# Designing a minibinder for a phenylalanyl-tRNA synthetase subunit

A phenylalanine on a β-strand marks this site, amid a hydrophobic patch flanked by arginines. The target is phenylalanyl-tRNA synthetase subunit alpha from Flavobacteriaceae, possibly a single domain of it. Every complex described here is a model, and every binding outcome is a prediction rather than a measurement.

Target sequence: MKKDIDIPVVEDVYVAIVYEWDDEMLTKVWNAYLINNKETAIEMAIIVSNGSNDTDKTATIRHGLGTLEGKSFKKFEPLQEEIFALDNVFSLSFFSNNRLFDKKYIFKKNTISSKALTTIPLIGKEGIITP

Starting binder, 64 residues: EEEEEENGEDSLTLSHDPKKKEYIIIMTVGGKRKKYIAPDSISDETLAFILEQFAEVFEELRSQ

The two are predicted to dock like this:
Amino acid sequence: MKKDIDIPVVEDVYVAIVYEWDDEMLTKVWNAYLINNKETAIEMAIIVSNGSNDTDKTATIRHGLGTLEGKSFKKFEPLQEEIFALDNVFSLSFFSNNRLFDKKYIFKKNTISSKALTTIPLIGKEGIITP
Amino acid sequence: EEEEEENGEDSLTLSHDPKKKEYIIIMTVGGKRKKYIAPDSISDETLAFILEQFAEVFEELRSQ
């Protein structure tokens, strides 16, 4: 059994899907955020996002997010409701203390919904967060 | 492509330590050296994207 021991656990870094008013305050929209709840910065943060089900796949989108200071967050992708019928995967990597960490955040199909909203840490807006 | 004498001030290098199973990225700009370590288990696609970001940062810092 030669897996899992060499991969450090990512703590205090989250991907959240936030349901918030658009800039014009006319309609509510869904946006993906990266949240750095650590006390220290993370560097060279990268998120690769894609959606899929048994028959359909979205394009893969790559986001270079750079540095997120401690206790900060950054919006990185607007989401259209059409993709909520897919499994949506956000694959995060970043450097902390000169070492690479990575984690996948999976929002299973049909789980992103206004019926599942909770208050998102740090941002204080309503959204969905996955463990 | 790592000529230490020719790249004395600025360089961006990638090396692989197969015994430690690590990629090592070293960026030196203006005499300041930073070292970044990634496991060699990451995919080639992930490594390529990481290197693209390092290259962009490297060129941006050198053009100042």

The binder pairs its third strand with the target's backbone and lays its helix across target Phe95, Met44 and Ile46. Each mutant is made from and compared with the baseline, the best design so far.

## Ile42Tyr and Gln53Val

Binder loop residue Ile42 rests on target Leu100, and helix residue Gln53 on Met44 and Ile46. What do tyrosine and valine do here?

Result: The mutant is disfavored by the calculation. Both keep their partners and Tyr42 also reaches target Asp102, but binder Pro39 leaves Leu100. The ring may crowd that corner, or β-branched valine may suit the helix poorly.

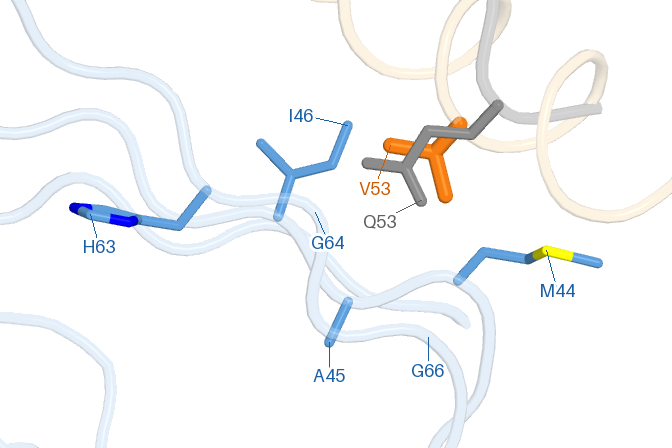
Gln53Val near target Met44 and Ile46, with the old side chain gray, the new one orange and target residues blue. These views use one predicted model apiece and draw its polar contacts as dashes; the description keeps to bonds found in a majority of the models.

## Glu52Arg

Glu52, on the binder's helix, forms a salt bridge with target Arg62. What if its charge is reversed?

Result: Predicted binding is essentially unchanged. Arg52 finds no lasting partner and binder Phe49 loses target Val48, but binder Glu45 takes over the bridge, which may compensate.

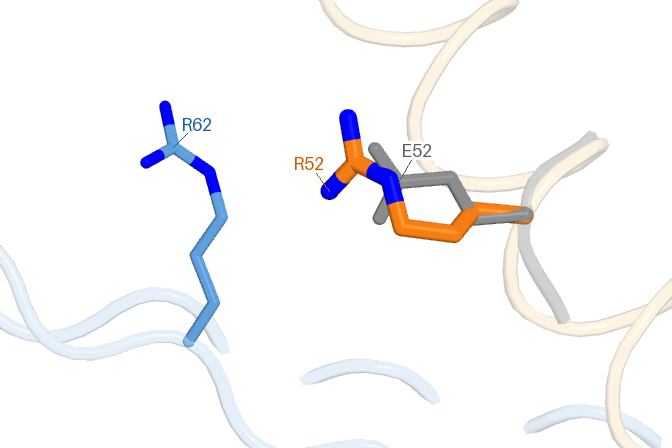
Glu52Arg beside target Arg62.

## Phe54Met and Val57Phe

Binder Phe54 lies against target Met44 and Phe95, while Val57, a helical turn later, touches Met44. How do methionine and phenylalanine compare?

Result: The pair is predicted to diminish binding. The same target residues are contacted, so any cost probably lies in the quality of fit, at either position.

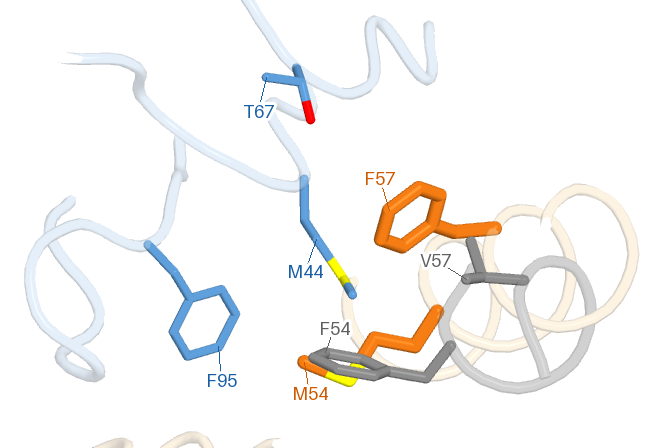
Phe54Met and Val57Phe with target Met44 and Phe95.

## Phe49Tyr and Phe54Trp

On the binder's helix, Phe49 covers target Val48 and Arg62, and Phe54 covers Met44 and Phe95. What happens when both aromatics grow?

Result: The calculation strongly disfavors this mutant, and no reliable complex emerges. The added hydroxyl or the larger indole could be responsible.

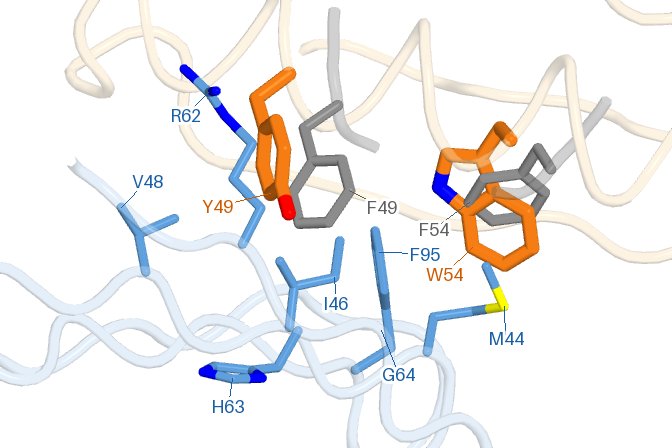
Phe49Tyr and Phe54Trp among target Val48, Arg62, Met44 and Phe95.

## Tyr36Arg

Tyr36, on the binder's third strand, leans on target Phe95. How does arginine fare there?

Result: Predicted binding diminishes sharply, and the binder's placement becomes uncertain. A flexible, charged side chain is probably a poor substitute for a ring against Phe95.

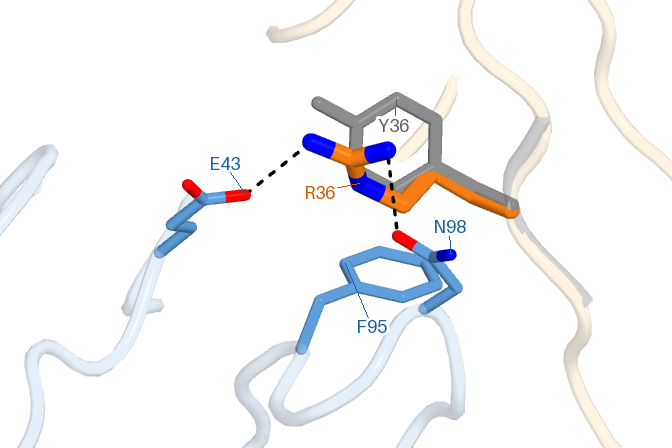
Tyr36Arg near target Phe95 and Glu43.

## Phe54Trp

What does tryptophan do alone in place of binder Phe54, which sits against target Met44 and Phe95?

Result: It is heavily disfavored by the calculation, with no dependable binding arrangement. The indole is probably too bulky for this space, and it is enough to account for the earlier double mutant's loss.

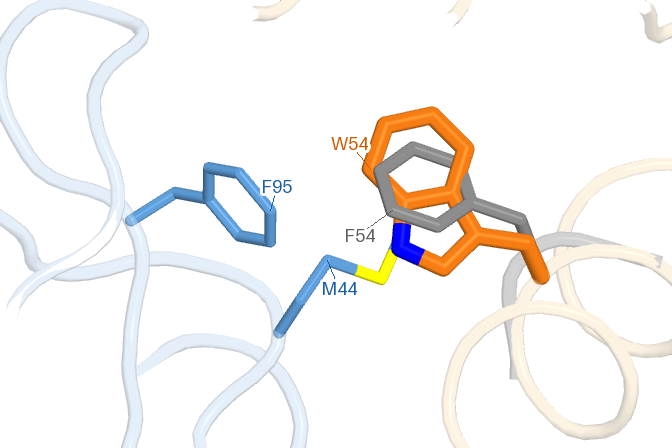
Phe54Trp, laid onto the earlier design's pose, with target Met44 and Phe95.

## Ile50Val and Glu52Lys

Binder helix residue Ile50 touches target Ile46, Phe95 and Leu100, and Glu52 pairs with Arg62. What follows from shortening one and making the other positive?

Result: Binding is predicted to diminish. Val50 no longer reaches Leu100, Lys52 has no steady partner, and no replacement salt bridge appears. The lost bridge may matter, but the two mutations cannot be separated.

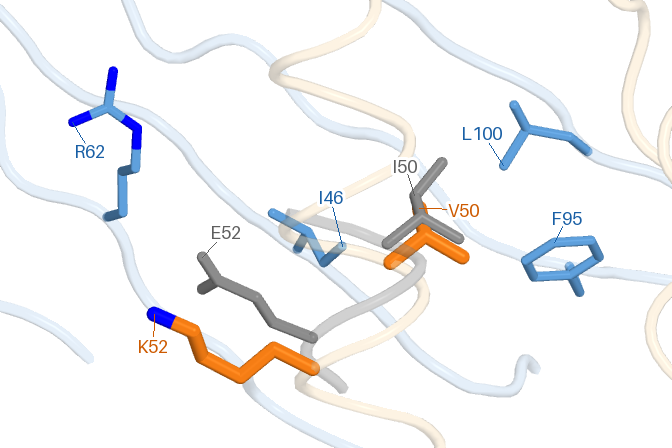
Ile50Val and Glu52Lys with target Ile46, Arg62, Phe95 and Leu100.

## Ala38Arg and Phe49Val

Ala38, on the binder's third strand, meets target Leu100, while Phe49 covers Val48 and Arg62. What comes of enlarging the first and shrinking the second?

Result: This combination is strongly disfavored, and the model cannot dock it with confidence. Arginine may not fit beside Leu100, or valine may leave the ring's patch uncovered.

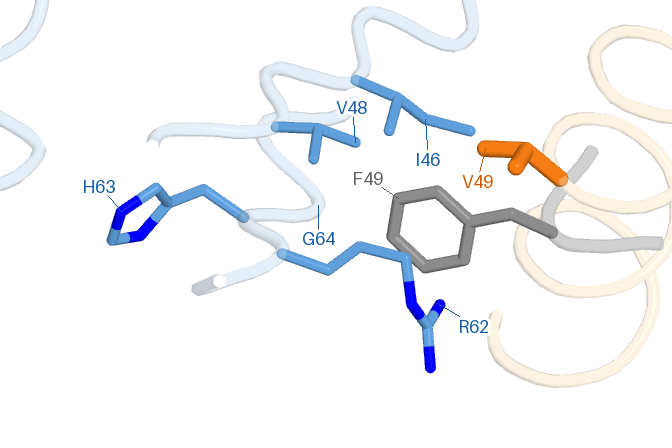
Phe49Val near target Ile46, Val48 and Arg62.

## Tyr36Leu

Binder Tyr36 contacts target Phe95. How does leucine, hydrophobic but not aromatic, perform in its place?

Result: The mutation is predicted to diminish binding greatly, leaving no trustworthy pose. Since arginine fares similarly, the position seems to need tyrosine's flat ring, its hydroxyl, or both.

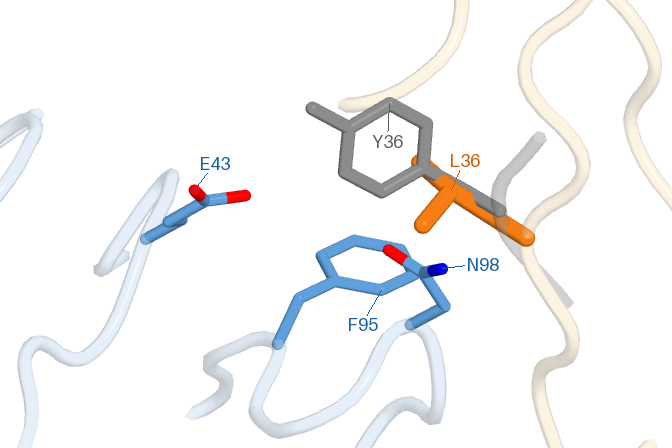
Tyr36Leu near target Phe95 and Glu43.

## Glu22Lys and Pro39Ser

Glu22, on the binder's second strand, pairs with target Arg99, and Pro39, on the third, touches Leu100. What do lysine and serine change?

Result: The calculation has no real preference. Both contacts vanish, as does binder Ile37's packing on Arg99, while binder Gln53 gains hydrogen bonds to the backbone of target Ala45 and Leu65. The lost contacts may be minor, or the new ones may offset them.

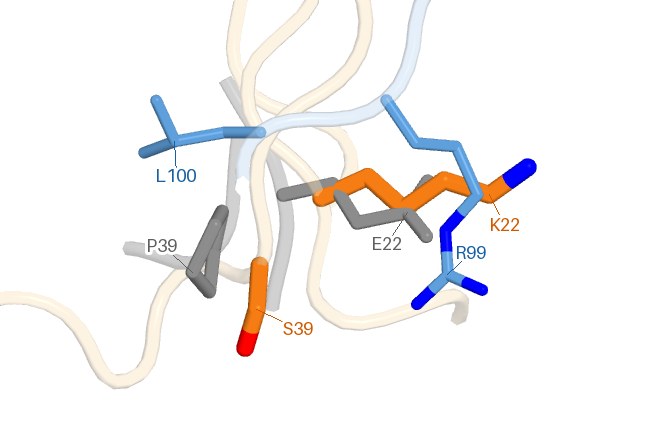
Glu22Lys and Pro39Ser beside target Arg99 and Leu100.

## Lys21Arg

Lys21, on the binder's second strand, has no persistent contact with the target. What does arginine do there?

Result: The swap is predicted to boost binding, and it enters the baseline. Arg21 also lacks a steady partner, so contacts do not explain the gain.

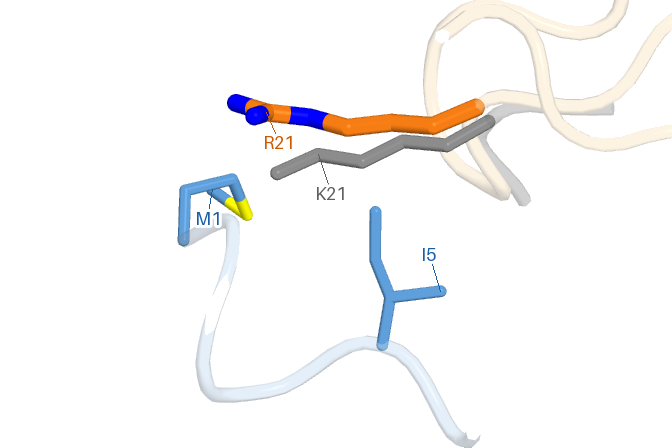
Lys21Arg with target Met1 and Ile5.

## Phe54Ile

Binder Phe54 nestles against target Met44 and Phe95. How does the smaller, branched isoleucine compare?

Result: The calculation disfavors it by a wide margin and yields no convincing complex. With tryptophan also poor, the site appears to select for phenylalanine's shape as well as its hydrophobicity.

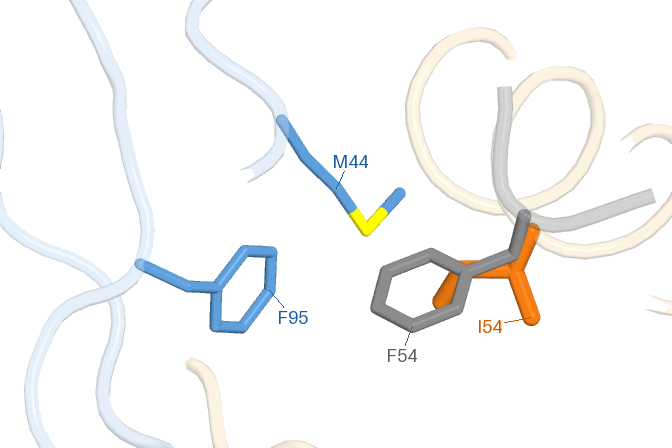
Phe54Ile with target Met44 and Phe95.

## Ala48Asp and Gln53Leu

On the binder's helix, Ala48 makes no regular target contact, and Gln53 now rests on target Ile46 and Gly64. What do aspartate and leucine bring?

Result: The mutant is favored by the calculation, and both mutations join the baseline. Leu53 packs against Met44 and Ile46, while Asp48 stays out of contact. Hydrophobic packing could help, but neither mutation is tested alone.

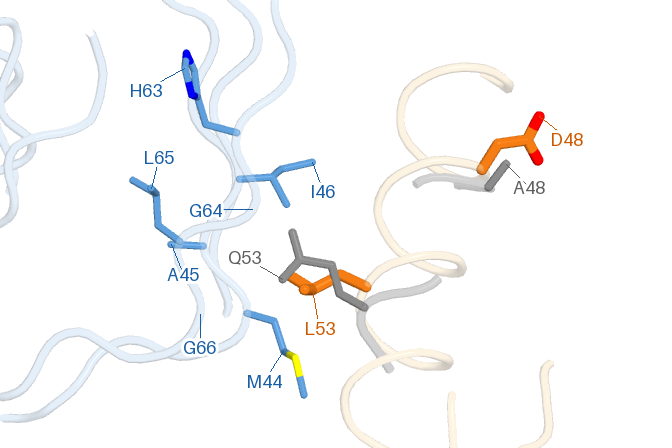
Ala48Asp and Gln53Leu, with target Met44, Ile46 and Gly64.

## Leu53Gln and Leu61Lys

Binder Leu53 touches target Met44 and Ile46, whereas Leu61, near the helix's end, has no steady target contact. What if both become polar?

Result: Together they are predicted to boost binding, and both are carried forward. Gln53 returns to Ile46 and Gly64, and Lys61 gains no partner. Leucine at 53 is thus dispensable, and the net gain since Lys21Arg comes from Asp48 and Lys61, perhaps through a more polar helix surface.

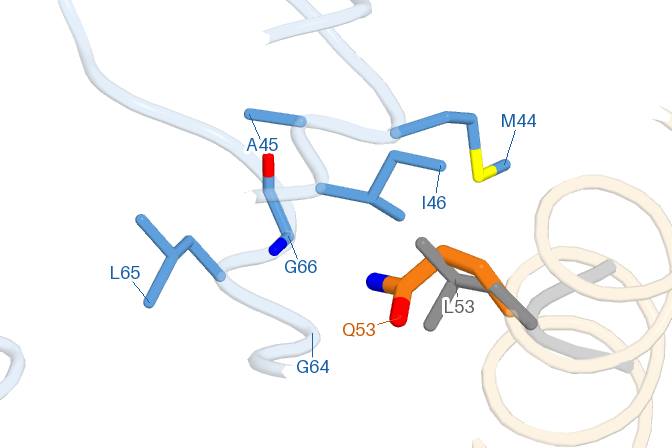
Leu53Gln near target Met44, Ile46 and Gly64.

## Ile37Val and Ala38Gln

Binder Ile37 forms backbone hydrogen bonds with target Asn98 and Leu100 and packs against Arg99, while Ala38 touches Leu100. How do valine and glutamine behave on this strand?

Result: Predicted binding falls steeply, and no pose is secure. Valine should preserve backbone bonding, and both mutants that enlarge Ala38 fare badly, which suggests crowding there. Each carries a second mutation, however.

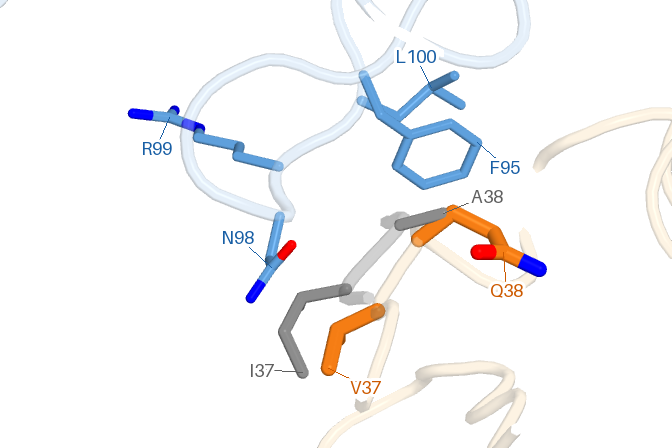
Ile37Val and Ala38Gln beside target Asn98, Arg99 and Leu100.

## Phe49Tyr

Binder Phe49 now spans target Ile46, Val48, Arg62 and His63. What does adding only a hydroxyl do?

Result: The mutant is neither favored nor disfavored, so the baseline keeps phenylalanine. Tyr49 retains Val48 and Arg62, and binder Gln53 gains hydrogen bonds to the backbone of target Met44, Ala45 and Gly66. These may balance the ring's narrower footprint.

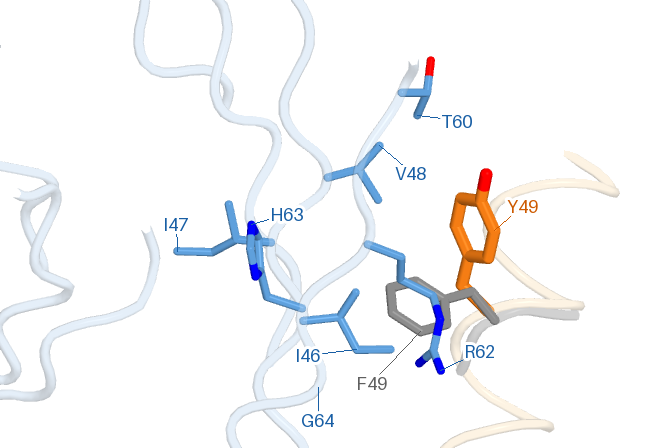
Phe49Tyr with target Ile46, Val48, Arg62 and His63.

## Ile50Ser

In this baseline, binder Ile50 packs against target Phe95 and Leu100. What happens with a small, polar serine?

Result: Predicted binding holds about level, and the baseline stands. Ser50 only grazes Ile46 and Phe95, so bulk here seems unnecessary. That also casts doubt on lost packing as the cause of the drop with Ile50Val and Glu52Lys.

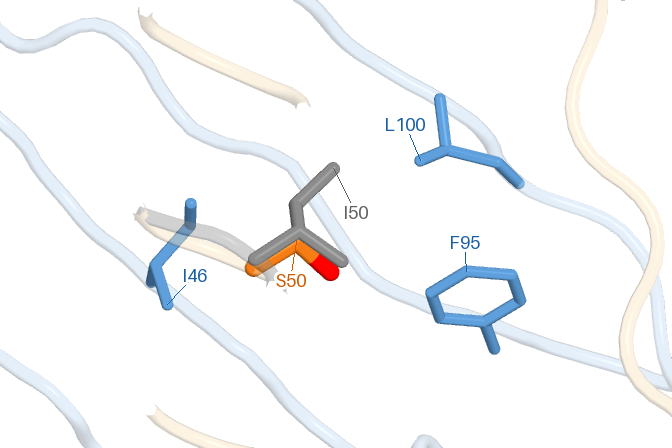
Ile50Ser near target Ile46, Phe95 and Leu100.

## Phe49Tyr and Gln53Lys

Binder Phe49 covers target Ile46, Val48, Arg62 and His63, and Gln53 rests on Ile46 and Gly64. How do tyrosine and lysine work together?

Result: The pair is predicted to diminish binding severely. Tyr49 keeps Ile46 and Arg62, Lys53 merely brushes Met44, and binder Glu52 loses its bridge to Arg62. Because Phe49Tyr alone is neutral, lysine is the likely cause, at least beside tyrosine. Its charge probably suits this hydrophobic patch near Arg62 poorly.

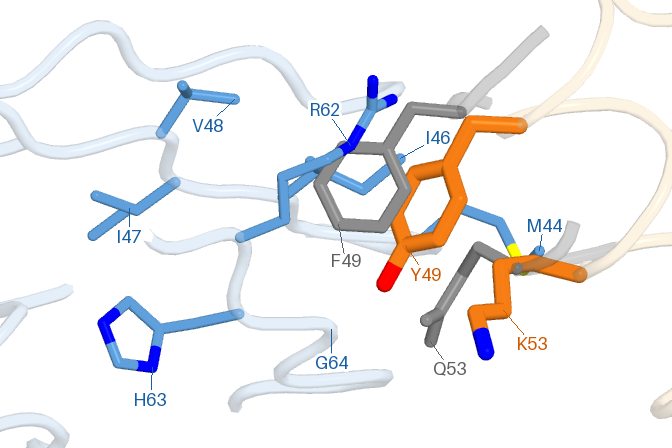
Phe49Tyr and Gln53Lys among target Met44, Ile46, Arg62 and Gly64.

## The resulting design

The best design is the baseline reached with Leu53Gln and Leu61Lys. It differs from the start by Lys21Arg, Ala48Asp and Leu61Lys, none of which steadily touches the target. The calculation strongly favors it over the start and models its interface with confidence.

Final sequence: EEEEEENGEDSLTLSHDPKKREYIIIMTVGGKRKKYIAPDSISDETLDFILEQFAEVFEEKRSQ

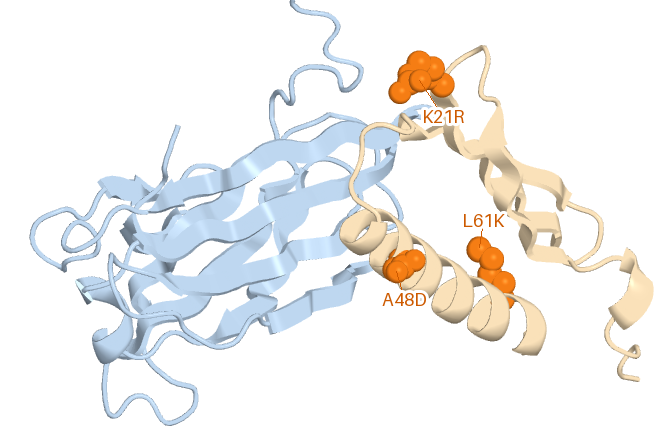
The whole final complex, with the target pale blue, the binder pale orange and side chains that differ from the start as orange spheres.

## What this target wants from a binder

The predictions favor a binder strand paired through Ile37 with target Asn98 and Leu100, and aromatic side chains around target Phe95. Binder position 54 prefers phenylalanine, which also covers Met44, over tryptophan or isoleucine. Position 36 prefers tyrosine to arginine or leucine, and in the final model Tyr36 also hydrogen-bonds to target Glu43, which forms a salt bridge with binder Lys34.

Binder position 49 accepts phenylalanine or tyrosine over target Val48 and Arg62. Evidence from paired mutations suggests keeping position 38 small and position 53 uncharged, as glutamine or leucine, avoiding lysine there. An acidic partner for target Arg62 appears useful, from either binder Glu52 or Glu45, while positions 22, 39 and 50 look more forgiving. The predicted gains come from keeping this interface and placing charged residues outside it, for reasons the contacts do not reveal.